Researcher: The target is a DUF192 domain-containing protein from Oxalobacteraceae, and its site spans strands and neighbouring loops. The binder is an antibody Fv, numbered sequentially along each chain.

Target: MRHLSIDVPDTEAGRLELMIATSSIERMRGLLGRAALGPRQGMLLPKCGMIHTFGMAYPIDVVYLDRRNRVLKVSPALAPRRMDGHWRARSVLELAAGVAQACGIRPGCALALPGGGGR

Starting design: VH: QVQLVQSGAEVKKPGSSVKVSCKASGGFSNNYQVSWVRQAPGQGLEYLGEVALIFDETHYNKKFKGRVTITADKSTSTAYMELSSLRSEDTAVYYCARALVSIIDGSDKDYYWGQGTMVTVSS VL: DVVMTQSPLSLPVTLGQPASISCRSSQSLLGGNGNTYLNWFQQRPGQSPRRLIYKASTRDSGVPDRFSGSGSGTDFTLKISRVEAEDVGVYYCMQDSSNTLTFGQGTKLEIK

The predicted pose of the binder on its target:
Amino acid sequence: MRHLSIDVPDTEAGRLELMIATSSIERMRGLLGRAALGPRQGMLLPKCGMIHTFGMAYPIDVVYLDRRNRVLKVSPALAPRRMDGHWRARSVLELAAGVAQACGIRPGCALALPGGGGR
Amino acid sequence: QVQLVQSGAEVKKPGSSVKVSCKASGGFSNNYQVSWVRQAPGQGLEYLGEVALIFDETHYNKKFKGRVTITADKSTSTAYMELSSLRSEDTAVYYCARALVSIIDGSDKDYYWGQGTMVTVSS
Amino acid sequence: DVVMTQSPLSLPVTLGQPASISCRSSQSLLGGNGNTYLNWFQQRPGQSPRRLIYKASTRDSGVPDRFSGSGSGTDFTLKISRVEAEDVGVYYCMQDSSNTLTFGQGTKLEIK
């Protein structure tokens, strides 16, 4: 599991601290078995276009990114026991519920993530 | 039409365990989840837990304090619920319910219930 | 756990007359995607439950159009426009907004 700090679109909201899933198992498990994310924490799932919340105890914000790390869709406060996805997504960012809005993350925004622009 | 067929009624002594089966006549695909709900005589419905087959993820109602175990065998299209350390208060009809997990509208589809299994706990 | 409270608990109705059952949740059932995670089930005497309504107002497949659901947030209503003899049974609301599903106490519908 790798870690990264990134700038967010709302420049006054500060930075997000991301855990990056680096294996197929980490991508499939996502946040399962982990403590709830804090207000500046997230998990990035590379090579991912769909997620589920089975086994979760709390809702999360889910951000779908294309290969240029542009936001395609935000699913705010996705309830437990659900599946969600976007057919064009190349990666997924999971955040605590409410954090996407607090950070100014909305469709059309570009996130400063490694590997953007054609990886 | 899909049917969920549960195992037959059981009479158990306090302190023992019961394992109820639930077989889907149309088979299980990875896209299904199976929930277990019970109903004591003359009482309402109470959720025990579930298994989401595609993710092999379980969730249990904390009220049962680890007494419930839910599993599934996709090769036989059968789900199981085991309740241990039985008490007289566990006397109930136990239902399985199956739903298709869907991302299209964010809700469960094809929601079907088994016929119920009466479990009687008496000394 | 989300507490679901139904009223009335007993509902005698004359055939052909409307019926209305209320359900209140201890917290909002509105998801971030705009869906409301409230379901209604019917249990006829001696039978397994059957889902009637999901997402607060969407009828499940094969459910007659005399059944309708409404409400949002924490307050929900199941209506039967004209009660038929086959509608006798117990009606339960249920929330699936959290990982532990919870049911209302049930409303027993009887024909006078």

Modeller: All structures and binding outcomes here are computed, not measured. At the start, the heavy chain covers target H52, F54 and M83, while heavy E50 and light D96 form salt bridges with target R81 and R82, respectively.

Researcher: Does light S97R give stronger binding than the start?

Modeller: No, predicted binding weakens. The serine only grazes target A79 and P80, and the variant cannot be placed reliably. Added positive charge may suit this arginine-bearing target loop poorly.

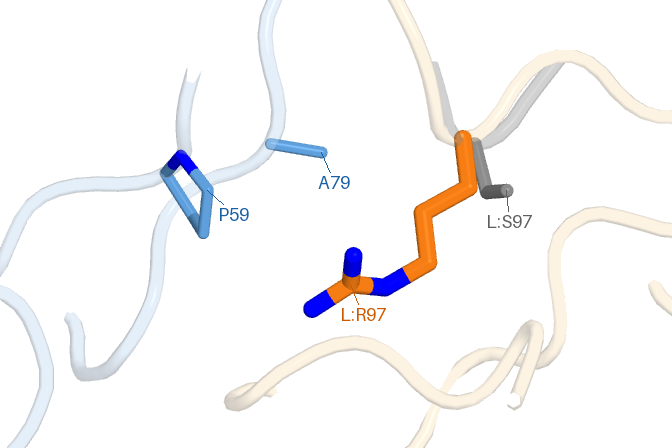
Light S97R is shown with target P59 and A79, with the old side chain gray, the new one orange and target residues blue. The close-ups each come from a single predicted structure, whose polar contacts are dashed; the discussion ignores those that don't recur across predictions.

Researcher: Is heavy A52L bad news for binding?

Modeller: Yes, predicted binding suffers. The alanine rests against target F54. With leucine there is no dependable model of the complex, so contacts cannot explain the loss.

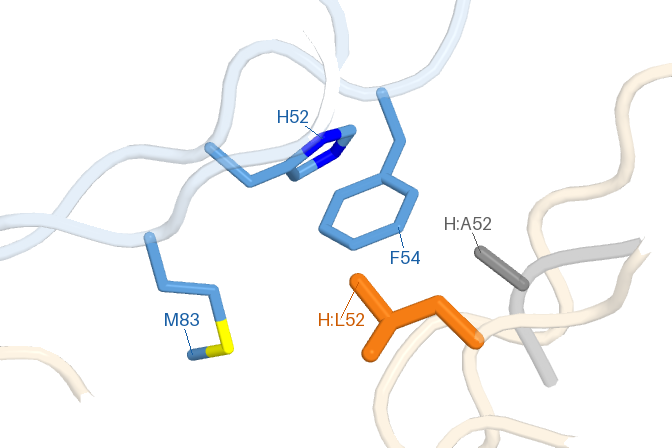
Heavy A52L is shown with target H52, F54 and M83.

Researcher: Does binding rise after heavy E50F+D108Y?

Modeller: No, it is predicted to fall sharply, leaving the binding geometry uncertain. Heavy E50 pairs with target R81, whereas heavy D108 has no steady partner. Losing the salt bridge is a plausible cause, though neither edit is isolated.

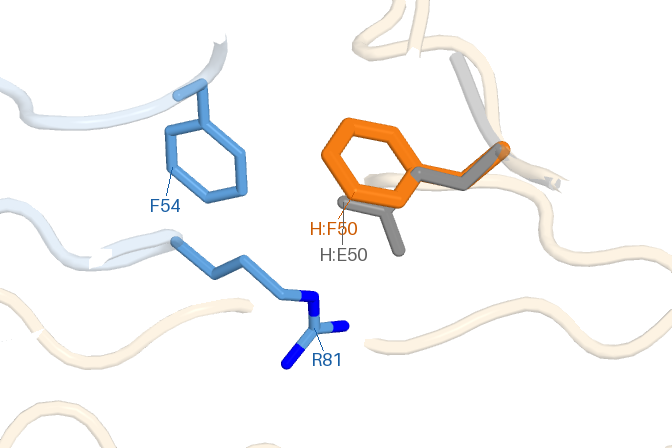
Heavy E50F is overlaid on the earlier pose, with target F54 and R81.

Researcher: Is heavy V101W + light N99W better, worse or the same for binding?

Modeller: Far worse, by prediction. Heavy V101 sits against target F54 and M83, and light N99 hydrogen-bonds to the backbone of target M56. The tryptophans may be too bulky, but there is no trustworthy pose to check. The start remains the incumbent.

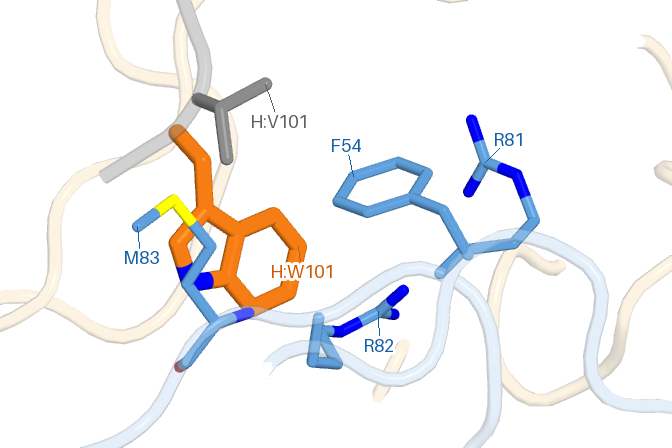
Heavy V101W is overlaid on the earlier pose, with target F54, R81, R82 and M83.

Researcher: How does heavy Q33V+A52L affect the favourability of binding?

Modeller: Computed favourability goes up, making this the incumbent. Heavy position 33 trades a hydrogen bond to target R81 for packing against target F54, and heavy L52 reaches target H52 as well as F54. Heavy F55 and E57 lose contact with that phenylalanine. Since the leucine alone hurts, the valine may let it fit into a shared hydrophobic patch.

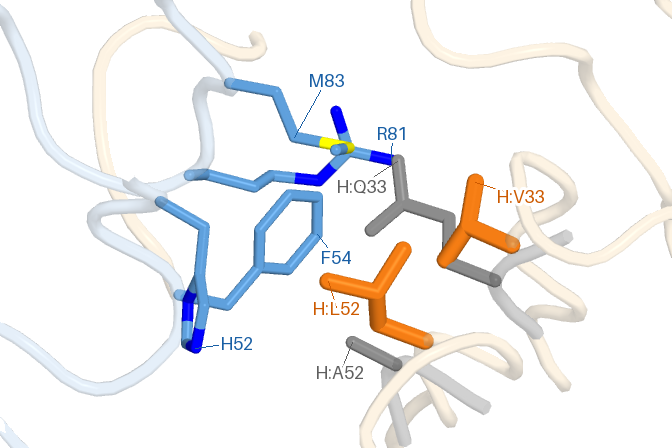
Heavy Q33V+A52L is shown with target H52, F54, R81 and M83.

Researcher: Does light D96E+N99Y bind more strongly than the incumbent?

Modeller: No, predicted binding weakens greatly, and no reliable pose emerges. In the incumbent, light D96 holds target R82, and light N99 hydrogen-bonds to the backbone of target G55 and M56. A longer acid or a bulky ring could upset this CDR-L3 fit.

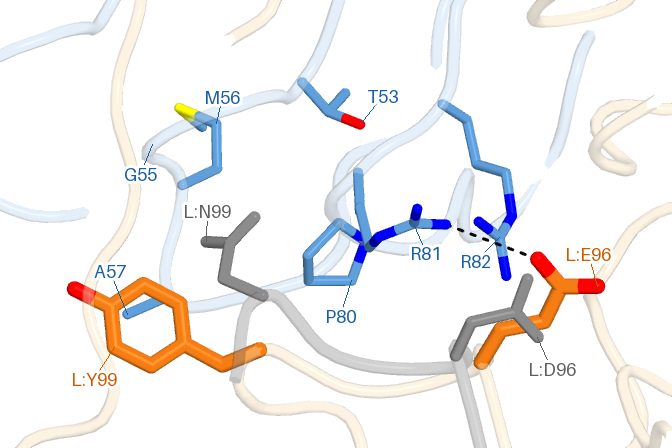
Light D96E+N99Y is shown with target G55, M56, R81 and R82.

Researcher: Is heavy I104N bad news?

Modeller: No, good news: predicted binding rises greatly, and the edit is kept. The CDR-H3 isoleucine has no lasting target contact. Asparagine hydrogen-bonds to target K73 and the G85 backbone, while its own backbone pairs with that of target M83. A short amide apparently suits these strands. Nearby, heavy I103 gains target M50 and heavy D105 pairs with target R82, although heavy G106 and D108 lose bonds to the target arginines.

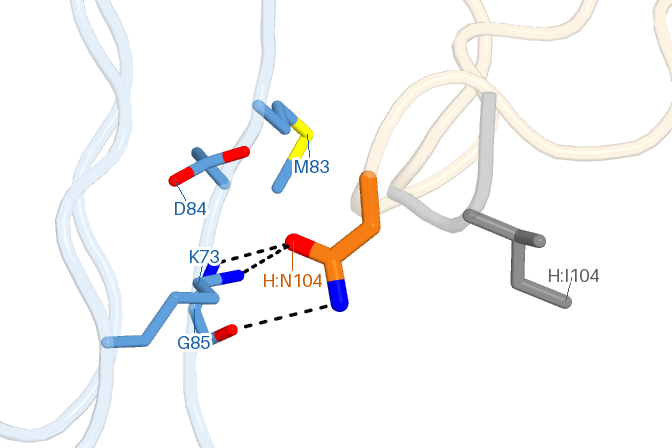
Heavy I104N is shown with target K73, M83, D84 and G85.

Researcher: Does binding rise after heavy D56G+I103V?

Modeller: No, it stays about flat in the prediction, so the incumbent stands. Heavy position 56 has no persistent target contact either way. Heavy V103 touches target M50, M83 and D84 as isoleucine does, suggesting that a slightly smaller hydrophobic residue suffices.

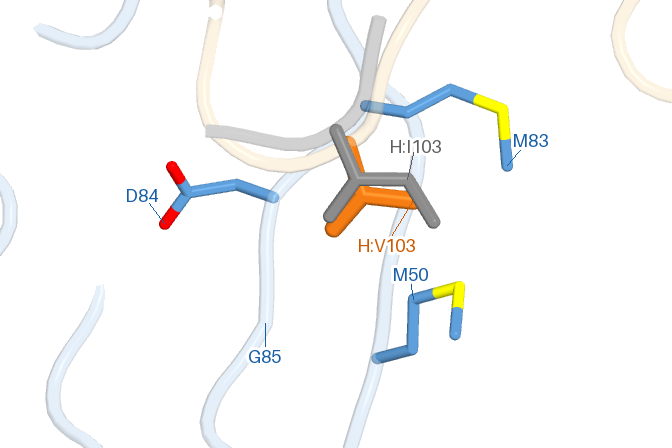
Heavy I103V is shown with target M50, M83, D84 and G85.

Researcher: Is heavy E57V+S102R + light N99V better, worse or the same?

Modeller: Better for predicted binding, and all three edits carry forward. Heavy position 57 gives up a salt bridge to target R29, keeps target H52 and adds F54. Light position 99 loses its hydrogen bonds but extends its packing from target G55 and M56 to A57. Heavy position 102 only brushes target M83, before and after. Broader nonpolar contact may explain the gain, but no single edit can be credited.

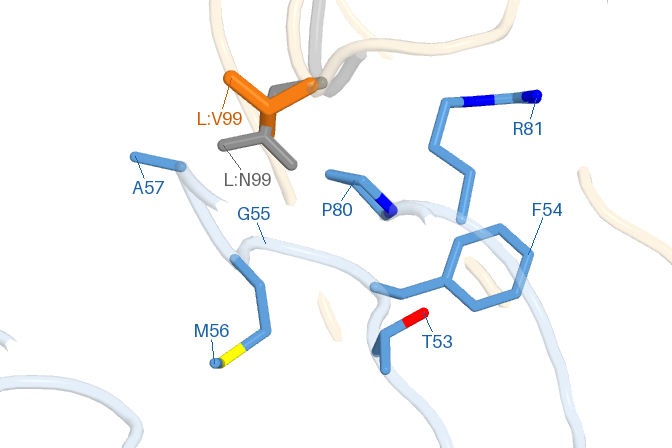
Light N99V is shown with target G55, M56 and A57.

Researcher: How does heavy N104Q affect the favourability of binding?

Modeller: It goes down in the prediction. Glutamine keeps the hydrogen bonds to target K73 and G85 but loses the backbone pairing with target M83, which heavy N31 now touches. The extra methylene probably shifts the loop off the strand.

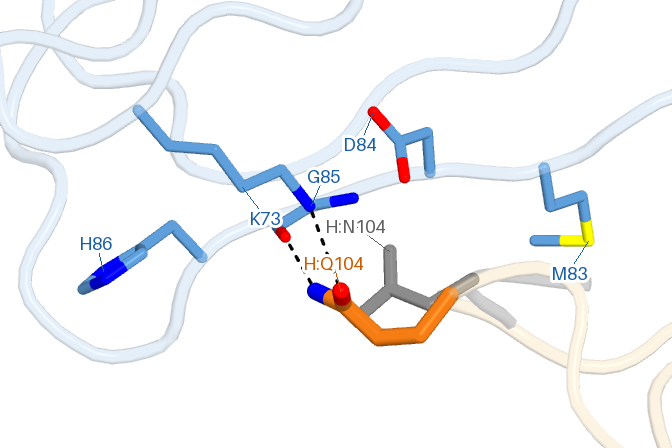
Heavy N104Q is shown with target K73, M83 and G85.

Researcher: Does light S97V+L101W bring stronger binding?

Modeller: No, modelled binding is much weaker. Light position 97 still skims target A79 and P80, and light 101 still lies against target R81. Heavy D105 loses its salt bridge to target R82, but other contacts form, so the size of the drop is unexplained.

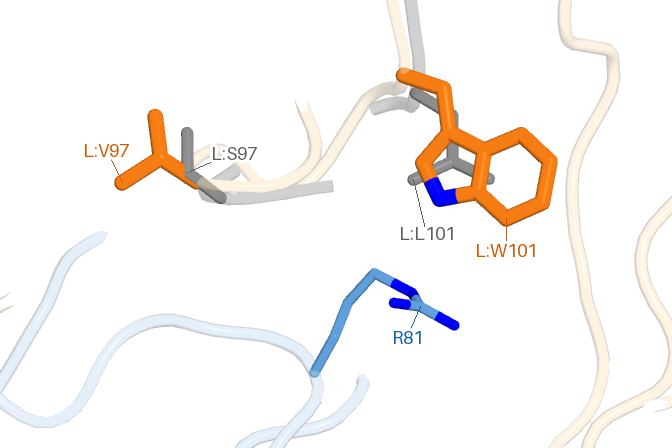
Light S97V+L101W is shown with target R81.

Researcher: Is heavy L52V+I103Q bad news for binding?

Modeller: Yes, predicted binding suffers badly. Heavy V52 keeps target F54, but heavy position 103 moves from target M50 and D84 to M83. Heavy N104 loses its bonds to target K73 and G85, and heavy R102 comes near the like-charged target R82. This suggests a displaced CDR-H3, though either edit could contribute.

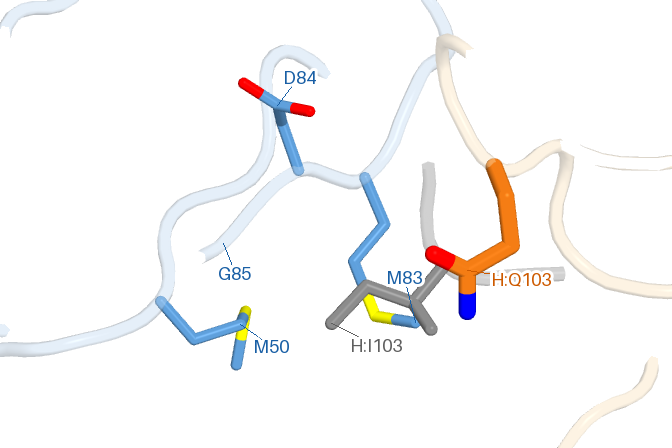
Heavy I103Q is shown with target M50, M83, D84 and G85.

Researcher: Does binding rise after heavy E50W+N104I?

Modeller: No, it is expected to fall steeply, and the variant's placement is uncertain. Tryptophan cannot replace the salt bridge to target R81, nor isoleucine the side-chain hydrogen bonds to target K73 and G85. Both losses may matter.

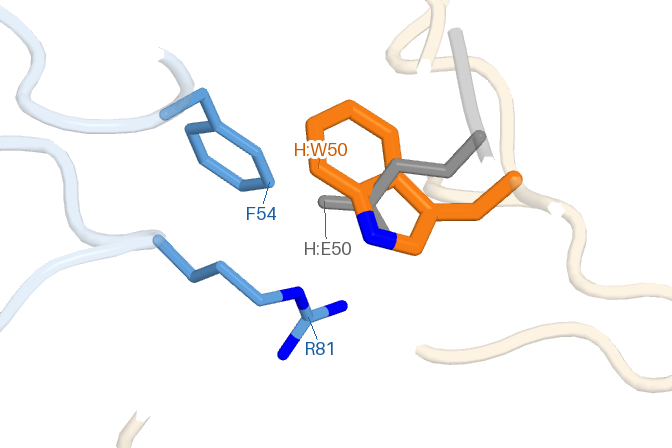
Heavy E50W is shown with target F54 and R81.

Researcher: Is heavy E50D+D105S + light Y37N better, worse or the same?

Modeller: Far worse for predicted binding. Heavy D50 keeps the salt bridge to target R81 but loses the packing, and heavy S105 lets go of target R82. Light position 37 swaps ring packing against target A79 and R82 for a hydrogen bond to the latter. Light D96 also loses a salt bridge to target R81. The arginines seem to favour packing as well as opposite charge, though these effects cannot be separated.

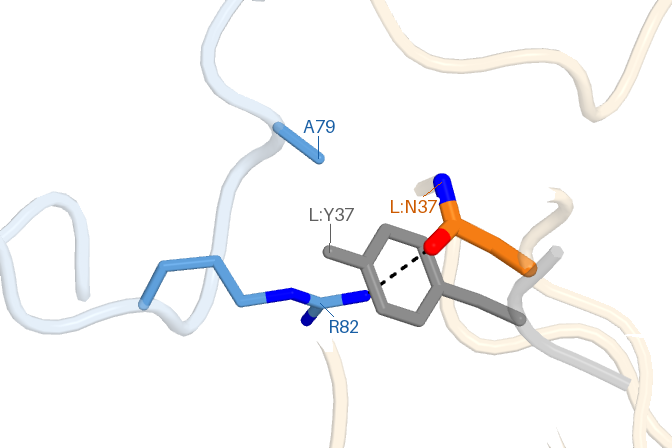
Light Y37N is shown with target A79 and R82.

Researcher: Which design ranks best overall?

Modeller: The one carrying heavy Q33V+A52L+E57V+S102R+I104N + light N99V. It is predicted to bind far better than the start, with a confidently modelled interface.

Its sequence: VH: QVQLVQSGAEVKKPGSSVKVSCKASGGFSNNYVVSWVRQAPGQGLEYLGEVLLIFDVTHYNKKFKGRVTITADKSTSTAYMELSSLRSEDTAVYYCARALVRINDGSDKDYYWGQGTMVTVSS VL: DVVMTQSPLSLPVTLGQPASISCRSSQSLLGGNGNTYLNWFQQRPGQSPRRLIYKASTRDSGVPDRFSGSGSGTDFTLKISRVEAEDVGVYYCMQDSSVTLTFGQGTKLEIK

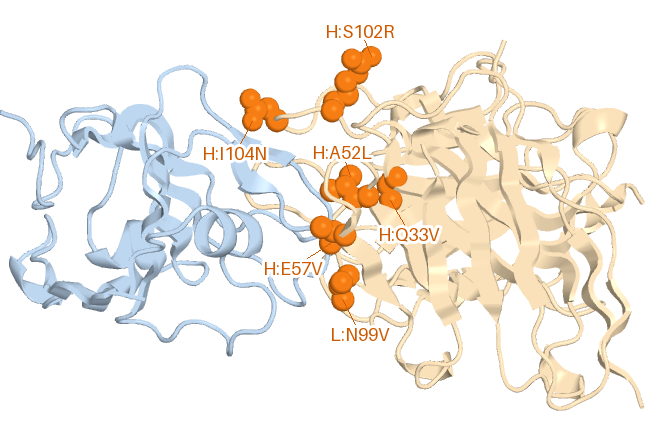
The whole final complex is shown with the target pale blue, the binder pale orange and side chains differing from the start as orange spheres.

Researcher: What does this target want from a binder?

Modeller: The predictions favour acids at heavy E50, heavy D105 and light D96 facing target R81 and R82, with light Y37 and L101 packed alongside. Around target F54 they favour aliphatic residues: valines at heavy 33, 57 and 101, with leucine at heavy 52. Light V99 suits the adjoining target loop. Along the strands, they favour isoleucine or valine at heavy 103 and, most clearly, asparagine at heavy 104.

They argue against heavy L52 without V33, glutamine at heavy 104 and arginine at light 97. On the less direct evidence of combined edits, they also disfavour altering those three acids, glutamine at heavy 103, and large aromatics at heavy 50 and 101 or light 99 and 101.